Tuning an antibody against an Hfq-related protein

The target is an Hfq-related domain-containing protein from Synechococcales: MGSSPDRRSADLDTSQPGVRQIQAWIRAELPLSLQLSNGSNLSGRPLWIDPCFLAVEPEPGASPVLINRDAIVLLRSLA

The starting antibody Fv, with heavy (H:) and light (L:) chains each numbered sequentially, was: VH: EVQLVESGGGLVKPGGSLKLSCTASGFTFSESGMSWVRQTPEKRLEWVAFINDDGSRKYYPDTVKGRFTISRDNAENTLYLQMSSLKSEDTAIYYCARLPSGDKSYWGLGTTLTVSS VL: DIQMTQSPSSLSASLGGRVTITCKASQDIKLYLAWYQHKPGKGPRLLIHYANQLVPGIPSRFSGSGSGRDYSFSISNLEPEDVATYYCLQHRNLYSFGAGTKLELK

Computed backbone of the complex, before any changes:
Amino acid sequence: MGSSPDRRSADLDTSQPGVRQIQAWIRAELPLSLQLSNGSNLSGRPLWIDPCFLAVEPEPGASPVLINRDAIVLLRSLA
Amino acid sequence: EVQLVESGGGLVKPGGSLKLSCTASGFTFSESGMSWVRQTPEKRLEWVAFINDDGSRKYYPDTVKGRFTISRDNAENTLYLQMSSLKSEDTAIYYCARLPSGDKSYWGLGTTLTVSS
Amino acid sequence: DIQMTQSPSSLSASLGGRVTITCKASQDIKLYLAWYQHKPGKGPRLLIHYANQLVPGIPSRFSGSGSGRDYSFSISNLEPEDVATYYCLQHRNLYSFGAGTKLELK
């Protein structure tokens, strides 16, 4: 099973071990800490990941913050 | 250097209304979710309201829902709590707080509300 | 709503000793648990976030542990400045505090 060259590039590549690890943390609802390329830091509950973004809830019930995946320098589970 | 300064507390009769204010400095208020938390005379801490960074989401526990309204003015770095239909059990010290977001948490010193006949 | 049961309600202990405080949640809170220290005339001070992560600047004699519904907080080598009331806070689903534990020195 492979992606079609003519498909839209919105498909998440789950062959990548990093993607699978983040998906596991999302399913477990484990808090994550992120260091971003602009020097800022963010922590919270990971909600979902797509080809472009990782969504994080910084406080319970708050609007998700969408983080450009290319801007993530370091990402860790806080568990 | 982070400061949260509450004001507007006082003595109010049951059924009355009061509006609390909190001015913030030393952090980016407009990017932070904010809460009001009260400490009862029995020294319990009770969360009473949350508002997200742009004010589009607000939440309350059932004990105050319909009576309390949280709001914010990001241009003035100010958080508000409008309270109505006050009851004796609302007597408490009210804190303006940023509850944990990672390792960040900030609190004021509180303002006292007394609800008494 | 998630209810937090904190024990004990008060403690008395000797300087240099060790105390442990527990919080039990009414449902799994997935490590979304903080520990606060509160002294009269001051705002609460965050000590531990995400159950076991020590806040920068907090002495290492403070520690937290637990998972699921059951969480513990310990202070070793007790010092006079540790006299305070301690609270757990769950932030998995909105917010709920434990009832608090008043710590006194003998």
């Amino acid at each position: 099973m492979g992606s079609s060259p003519d498909r839209r590039s919105a498909d998440l590549d789950t062959s990548q071990p990093g993607v699978r690890q983040i998906q596991a943390w999302i399913r477990a609802e484990l808090p994550l800490s992120l260091q971003l390329s602009n020097g800022s830091n963010l922590s919270g509950r990971p909600l979902w990941i797509d080809p472009c973004f990782l969504a994080v809830e910084p406080e319970p019930g708050a609007s998700p913050v969408l983080i450009n995946r290319d801007a993530i320098v370091l990402l860790r589970s806080l568990a | 250097e982070v400061q949260l300064v509450e004001s507007g507390g006082g003595l109010v009769k049951p059924g009355g209304s009061l509006k609390l204010s909190c001015t913030a400095s030393g952090f980016t208020f407009s990017e932070s979710g904010m809460s009001w938390v009260r400490q009862t005379p029995e020294k319990r801490l009770e969360w009473v309201a949350f508002i997200n960074d742009d004010g589009s989401r607000k939440y309350y526990p059932d004990t105050v829902k319909g009576r309390f309204t949280i709001s914010r003015d990001n241009a003035e770095n100010t958080l508000y709590l409008q309270m109505s239909s006050l009851k004796s059990e609302d007597t408490a010290i009210y804190y303006c707080a940023r509850l944990p977001s990672g390792d960040k948490s900030y609190w004021g010193l509180g303002t006292t509300l007394t609800v008494s006949s | 709503d998630i209810q937090m049961t904190q024990s004990p309600s008060s403690l008395s202990a000797s300087l240099g000793g060790r105390v442990t405080i527990t919080c039990k949640a009414s449902q799994d809170i997935k490590l979304y648990l903080a520990w606060y220290q509160h002294k009269p005339g001051k705002g609460p001070r965050l000590l531990i976030h995400y159950a076991n992560q020590l806040v920068p600047g907090i002495p290492s004699r403070f520690s937290g542990s637990g998972s699921g519904r059951d969480y513990s907080f310990s202070i070793s080598n007790l010092e006079p400045e540790d006299v305070a009331t301690y609270y757990c806070l769950q932030h998995r689903n909105l917010y709920s505090f434990g009832a608090g534990t008043k710590l006194e020195l003998k």

None of these binders was made or tested, so all structures and binding effects are computed predictions.

The first round tried L:Y32W and L:R92K on the starting design, the initial reference. L:Y32 hydrogen-bonded to the backbone of target E29 and lay against E29, P31 and R45, while L:R92 formed a salt bridge with E29. Bearing these substitutions, the binder was predicted to bind far less strongly. Tryptophan kept the backbone bond, but lysine lost the bridge and still sat near the positive R45, perhaps leaving repulsion with little to offset it.

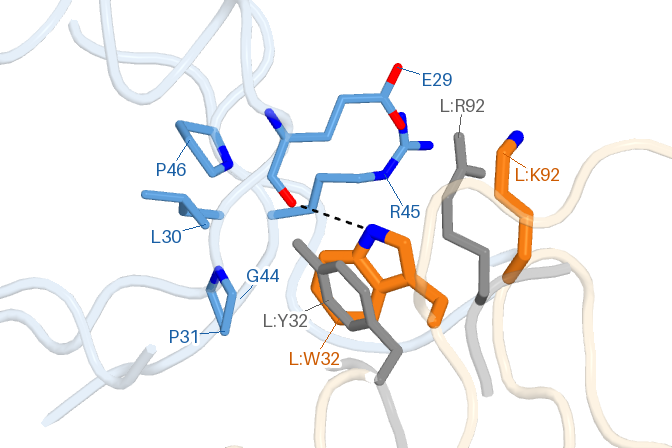
L:Y32W and L:R92K near target E29, P31 and R45, with old side chains gray, new ones orange and target residues blue. The close-ups each come from a single predicted structure, whose polar contacts are dashed; a bond that most other predictions lack is treated as absent in the text.

Round two combined H:R57F with L:Y32D. H:R57 hydrogen-bonded to S63 and the backbone of G61 and A62, and L:Y32 covered P31 and its neighbors. From what the model said, the pair likely diminished binding greatly. No reliable pose emerged, so any explanation is tentative: phenylalanine cannot make arginine's hydrogen bonds, and aspartate would bring negative charge toward E29.

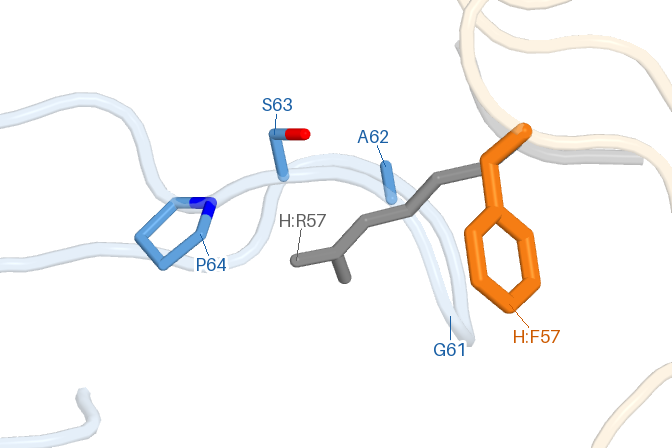
H:R57F, laid onto the earlier design's pose, beside target G61, A62 and S63.

Next came H:G33S and H:S101N. The glycine in CDR-H1 bonded to target E59 through its backbone, and the serine in CDR-H3 only grazed P58 and E59. The prediction placed this variant above the reference. Both new side chains hydrogen-bonded to E59, and the asparagine also rested against it. A carboxylate welcomes such donors, which probably explained the gain, and both changes were kept.

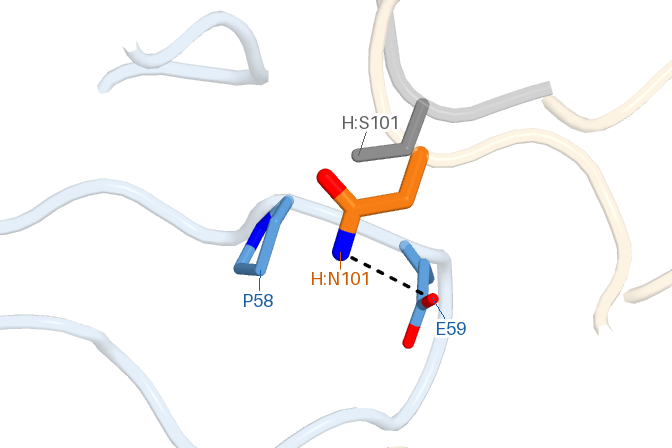
H:S101N beside target P58 and E59.

Round four made H:P100V and L:L94F. The proline just brushed P58 and E59, and the leucine hardly reached P60. Together the changes seemed to enhance predicted affinity, and both were carried forward. Valine stayed peripheral, but phenylalanine settled against P60 and G61, and L:Y95 gained a hydrogen bond to E59 as H:S33 lost its own. Proline and glycine offer good surfaces for an aromatic ring, a plausible source of the improvement.

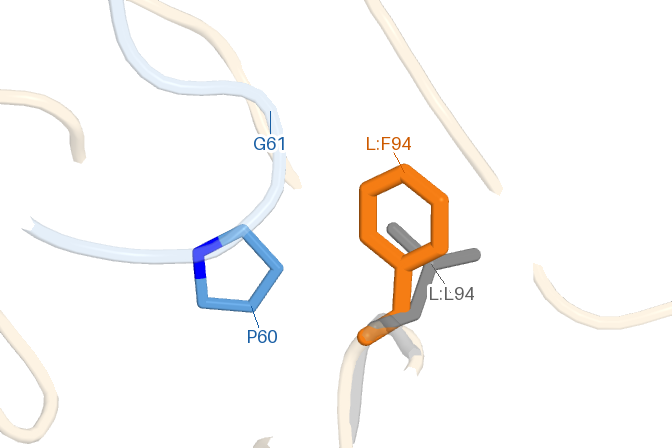
L:L94F beside target P60 and G61.

Round five paired H:D53S with L:Y32W. The aspartate hydrogen-bonded to S63, and the tyrosine held the E29 backbone, P31 and R45. With these changes, the model indicated, affinity would probably drop sharply. Serine made no lasting contact. Tryptophan preserved the local contacts, yet H:N101 let go of E59, and L:H91 and L:F94 left P60. The larger ring may have shifted how the binder sat.

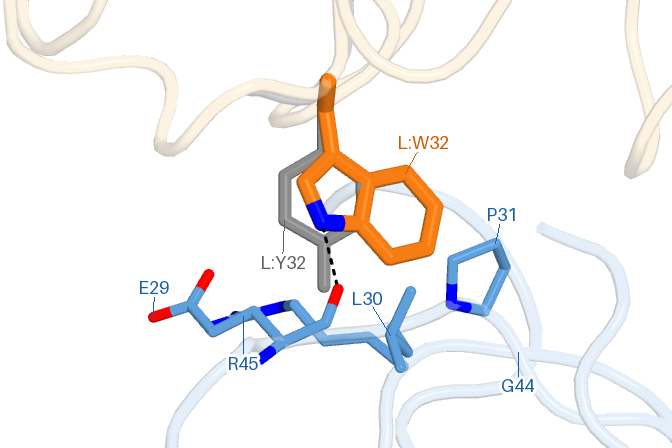
L:Y32W near target E29, P31 and R45, with the old binder laid onto the new pose.

Round six brought H:S32A, L:H91F and L:R92Y. The serine had no stable contact, the histidine leaned on P60, and the arginine bridged to E29. Here is what the trio did: it raised predicted affinity, and became the reference. Alanine stayed clear of the target and phenylalanine remained on P60. Tyrosine lay against E29 and R45, hydrogen-bonding to the former and, through its backbone, to the latter, while L:K30 took over the salt bridge. Removing a positive charge near R45 may have helped, though no change was tested alone.

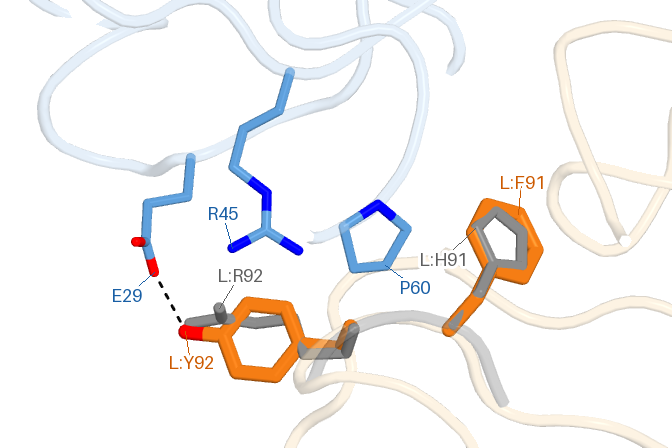
L:R92Y and L:H91F with target E29, R45 and P60.

Round seven restored two starting residues through H:S33G and H:V100P. The serine rested on E59, and the valine skimmed P58 and E59. The resulting binder had essentially unchanged predicted strength, so the reference stayed. Glycine regained its backbone bond to E59 and proline remained marginal. This suggested that H:N101 and L:F94 had mattered more in the earlier gains.

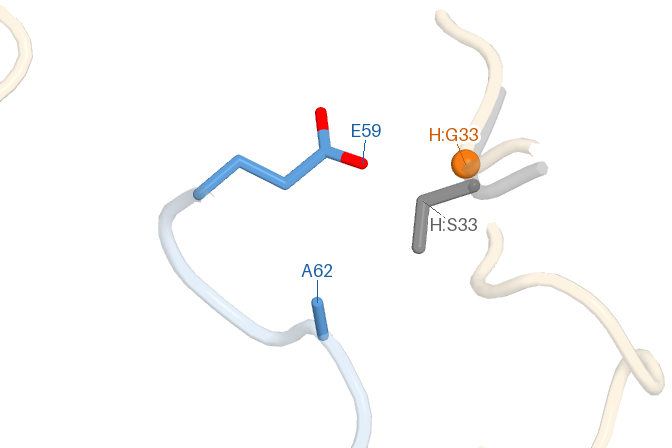
H:S33G beside target E59 and A62.

Round eight tried H:F50Y, H:V100A and L:Y32R. The phenylalanine touched G61, the valine was at the fringe, and the tyrosine spanned E29, P31 and R45. According to the model, the set likely weakened binding severely. H:Y50 added hydrogen bonds to the P60 and A62 backbone, and alanine lost touch with the target. L:R32 kept the E29 backbone bond but gave up the ring's packing and put positive charge near R45, making it the likeliest culprit.

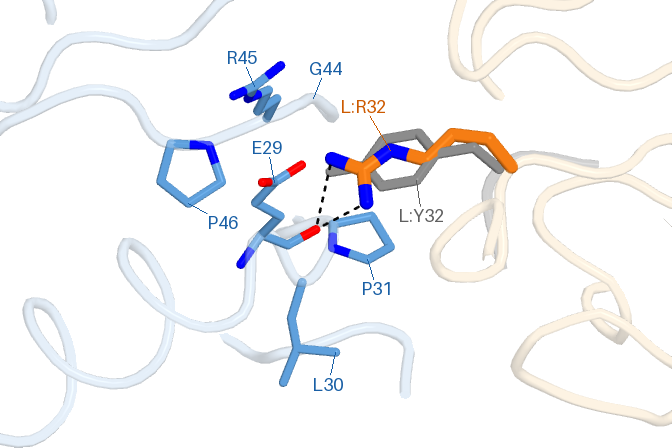
L:Y32R near target E29, P31 and R45.

In round nine, H:S33K and H:N52H replaced the serine against E59 and an asparagine hydrogen-bonded to S63. The calculation put the variant far below the reference. Both newcomers pressed on A62, and lysine touched E59 without forming a salt bridge. Hydrogen bonds from H:52 and H:D53 to S63 vanished, as did that from H:N101 to E59. The larger side chains probably crowded this target loop.

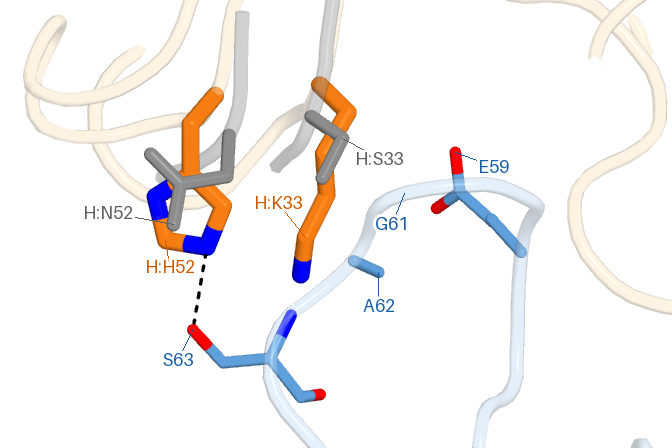
H:N52H and H:S33K around target E59, G61, A62 and S63.

Round ten combined H:S33G, H:N101S and L:Y32W. The serine and asparagine both engaged E59, and the tyrosine sat over E29, P31 and R45. These changes appeared to cut modelled affinity substantially. Glycine bonded to E59 by its backbone, H:S101 scarcely reached it, and tryptophan extended onto L30 and G44. Since glycine had been tolerated before, the lost asparagine bond and the bulkier ring were the main suspects.

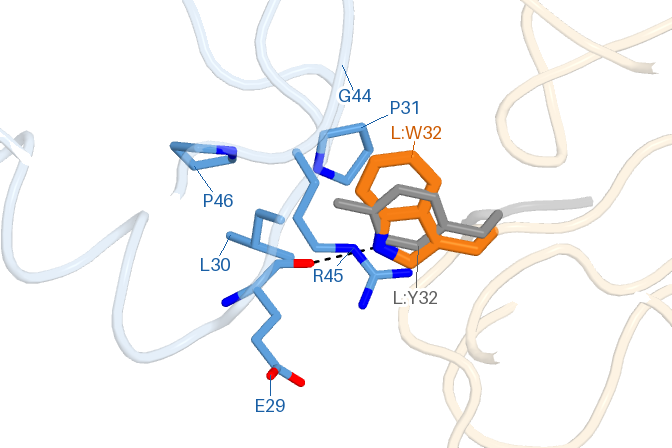
L:Y32W among target E29, L30, P31, G44 and R45.

Round eleven changed neighbors in CDR-L1 with L:L31F and L:Y32R. The leucine touched A79, beside the tyrosine on P31. With this pair, affinity was expected to fall steeply. Phenylalanine added contact with L30 and P31, but arginine again sat close to R45. The L:K30 salt bridge and the L:Y92 backbone bond both disappeared, consistent with an unwelcome charge disturbing the patch.

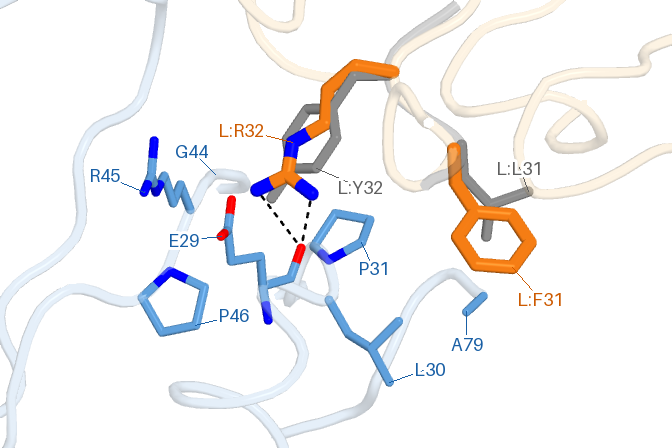
L:Y32R and L:L31F near target E29, L30, P31, R45 and A79.

Round twelve tested L:Y50H and L:Y92A. The first tyrosine covered P31, S43 and L78, and the second engaged E29 and R45. The effect was to leave predicted affinity about where it was, and neither change was adopted. Histidine still reached P31 and L78, alanine kept the backbone bond to R45, and L:Q53 gained a hydrogen bond to R76. The ring at L:92 was apparently dispensable.

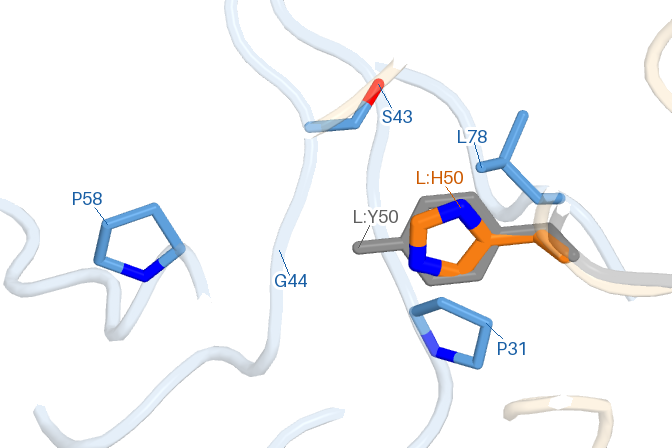
L:Y50H near target P31, S43 and L78.

Round thirteen introduced H:S33V and L:Y92R, where serine had touched E59 and tyrosine had contacted E29 and R45. Carrying both, the binder was computed to bind less strongly. Arginine recovered its bridge to E29 in place of L:K30, but again faced R45. Valine leaned on A62 as well as E59, and H:N101 lost its hydrogen bond, although H:R98 gained a bridge to E59. Repulsion, crowding or both could have been responsible.

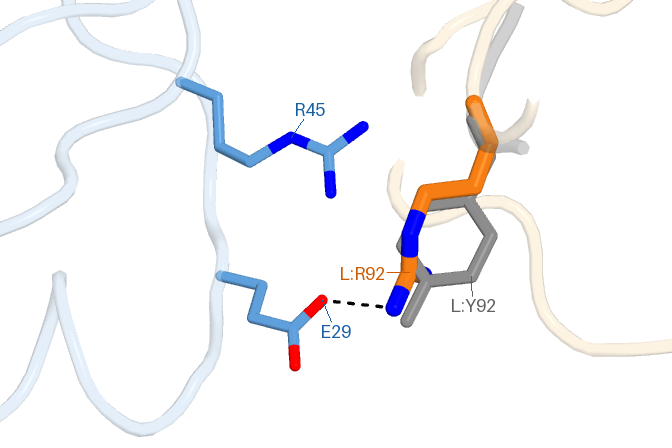
L:Y92R beside target E29 and R45.

Round fourteen made H:S33A, H:D53N and L:L31F, at residues touching E59, S63 and A79 respectively. The model suggested no real effect on binding, so the reference stood. Alanine and asparagine made only faint contact, while phenylalanine spread onto L30 and P31. Its acceptance here pointed further toward L:R32 as the problem in round eleven.

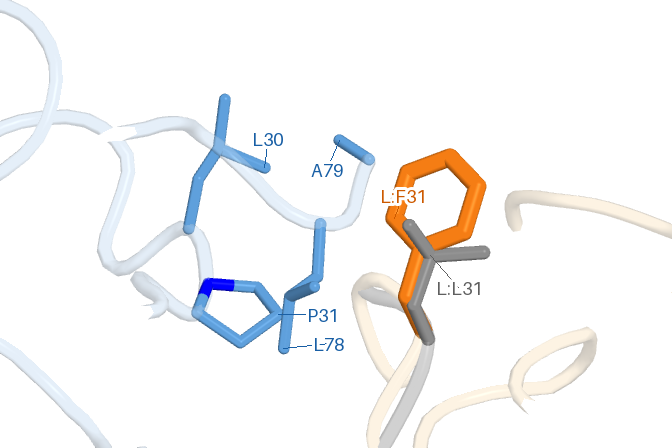
L:L31F near target L30, P31 and A79.

Round fifteen tried H:Y59K and L:L31E. The tyrosine only skirted G61, and the leucine met A79. The prediction left this variant level with the reference, which was retained. Lysine found no steady partner, glutamate still touched A79, and H:R98 bridged to E59. Both positions seemed peripheral enough to accept a charge.

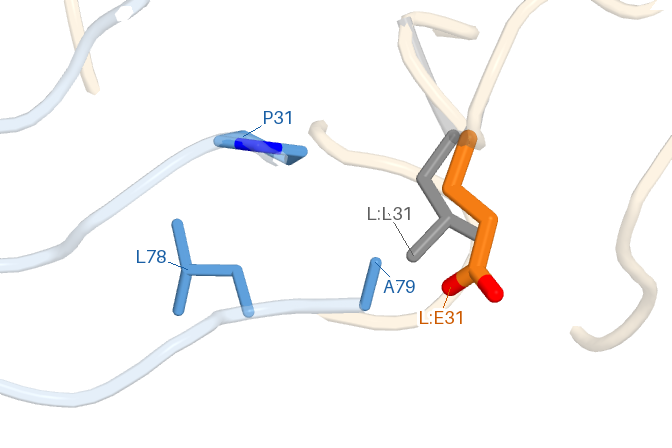
L:L31E near target P31, L78 and A79.

Round sixteen paired H:V100A, at the edge of P58 and E59, with L:Y92F, which removed the hydroxyl bonded to E29. Modelled affinity seemed intact, and the reference was unchanged. Alanine made no steady contact, and phenylalanine kept both the packing and the backbone bond to R45. The hydroxyl evidently contributed little.

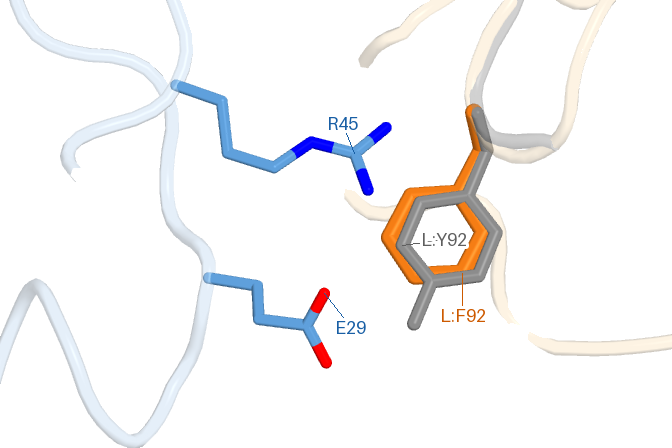
L:Y92F beside target E29 and R45.

Round seventeen used H:S33N and H:D53I, replacing the serine on E59 and the aspartate bonded to S63. With these, the model said, affinity would probably stay put, and they were not kept. Asparagine hydrogen-bonded to E59, while isoleucine had no lasting contact. The H:D53 bond again looked optional, which shifted suspicion for round five toward tryptophan.

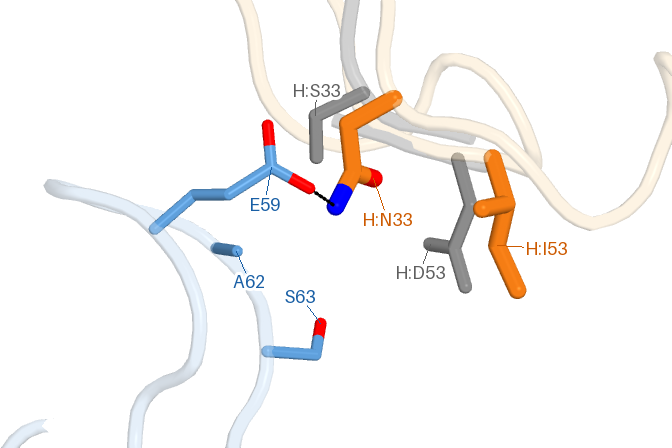
H:S33N and H:D53I near target E59, A62 and S63.

Round eighteen tried H:F50K and L:K30N. The phenylalanine lay on G61, and the lysine bonded to the A28 backbone and bridged to E29. What the pair did was hold predicted affinity steady, leaving the reference in place. H:K50 formed a salt bridge with E59 and a hydrogen bond to the P60 backbone, while L:N30 kept only the A28 bond. One bridge may have offset the loss of the other.

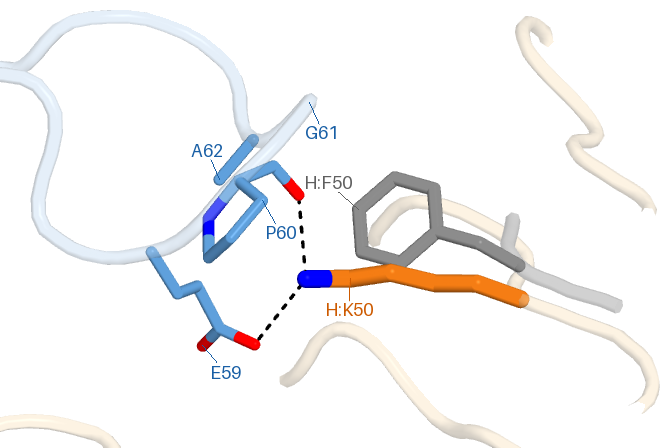
H:F50K near target E59, P60, G61 and A62.

The best design was therefore the one from round six, predicted to bind far better than the start, with a confidently modelled interface. It carried H:S32A, H:G33S, H:P100V, H:S101N, L:H91F, L:R92Y and L:L94F: VH: EVQLVESGGGLVKPGGSLKLSCTASGFTFSEASMSWVRQTPEKRLEWVAFINDDGSRKYYPDTVKGRFTISRDNAENTLYLQMSSLKSEDTAIYYCARLVNGDKSYWGLGTTLTVSS VL: DIQMTQSPSSLSASLGGRVTITCKASQDIKLYLAWYQHKPGKGPRLLIHYANQLVPGIPSRFSGSGSGRDYSFSISNLEPEDVATYYCLQFYNFYSFGAGTKLELK

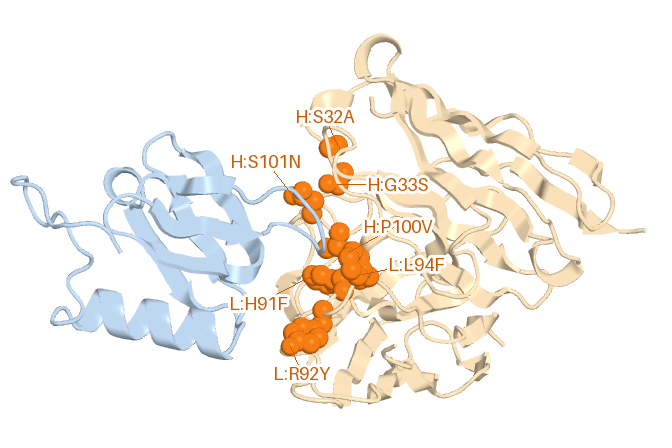
The final complex, with the target pale blue, the binder pale orange and side chains that differ from the start as orange spheres.

The predictions favored a binder that held two target patches. At E29, P31 and R45, they favored tyrosine at L:32: every variant with tryptophan, arginine or aspartate there fared much worse, though always alongside other changes. L:92 did best uncharged, with tyrosine, phenylalanine or alanine bonding to R45 through the backbone. Positive charge near R45 looked worth avoiding, even when it bought a bridge to E29.

Along the loop from E59 to S63, the predictions favored asparagine at H:101 to hydrogen-bond with E59, and aromatic rings at L:91, L:94 and L:95 around P60. H:N52 and H:R57 appeared worth keeping as polar partners for A62 and S63. H:33 suited glycine, alanine, serine or asparagine, whereas variants with lysine or valine pressed on A62 and lost ground. H:53, H:59, H:100 and L:31 looked forgiving, and extra contact at L:31 brought no predicted gain.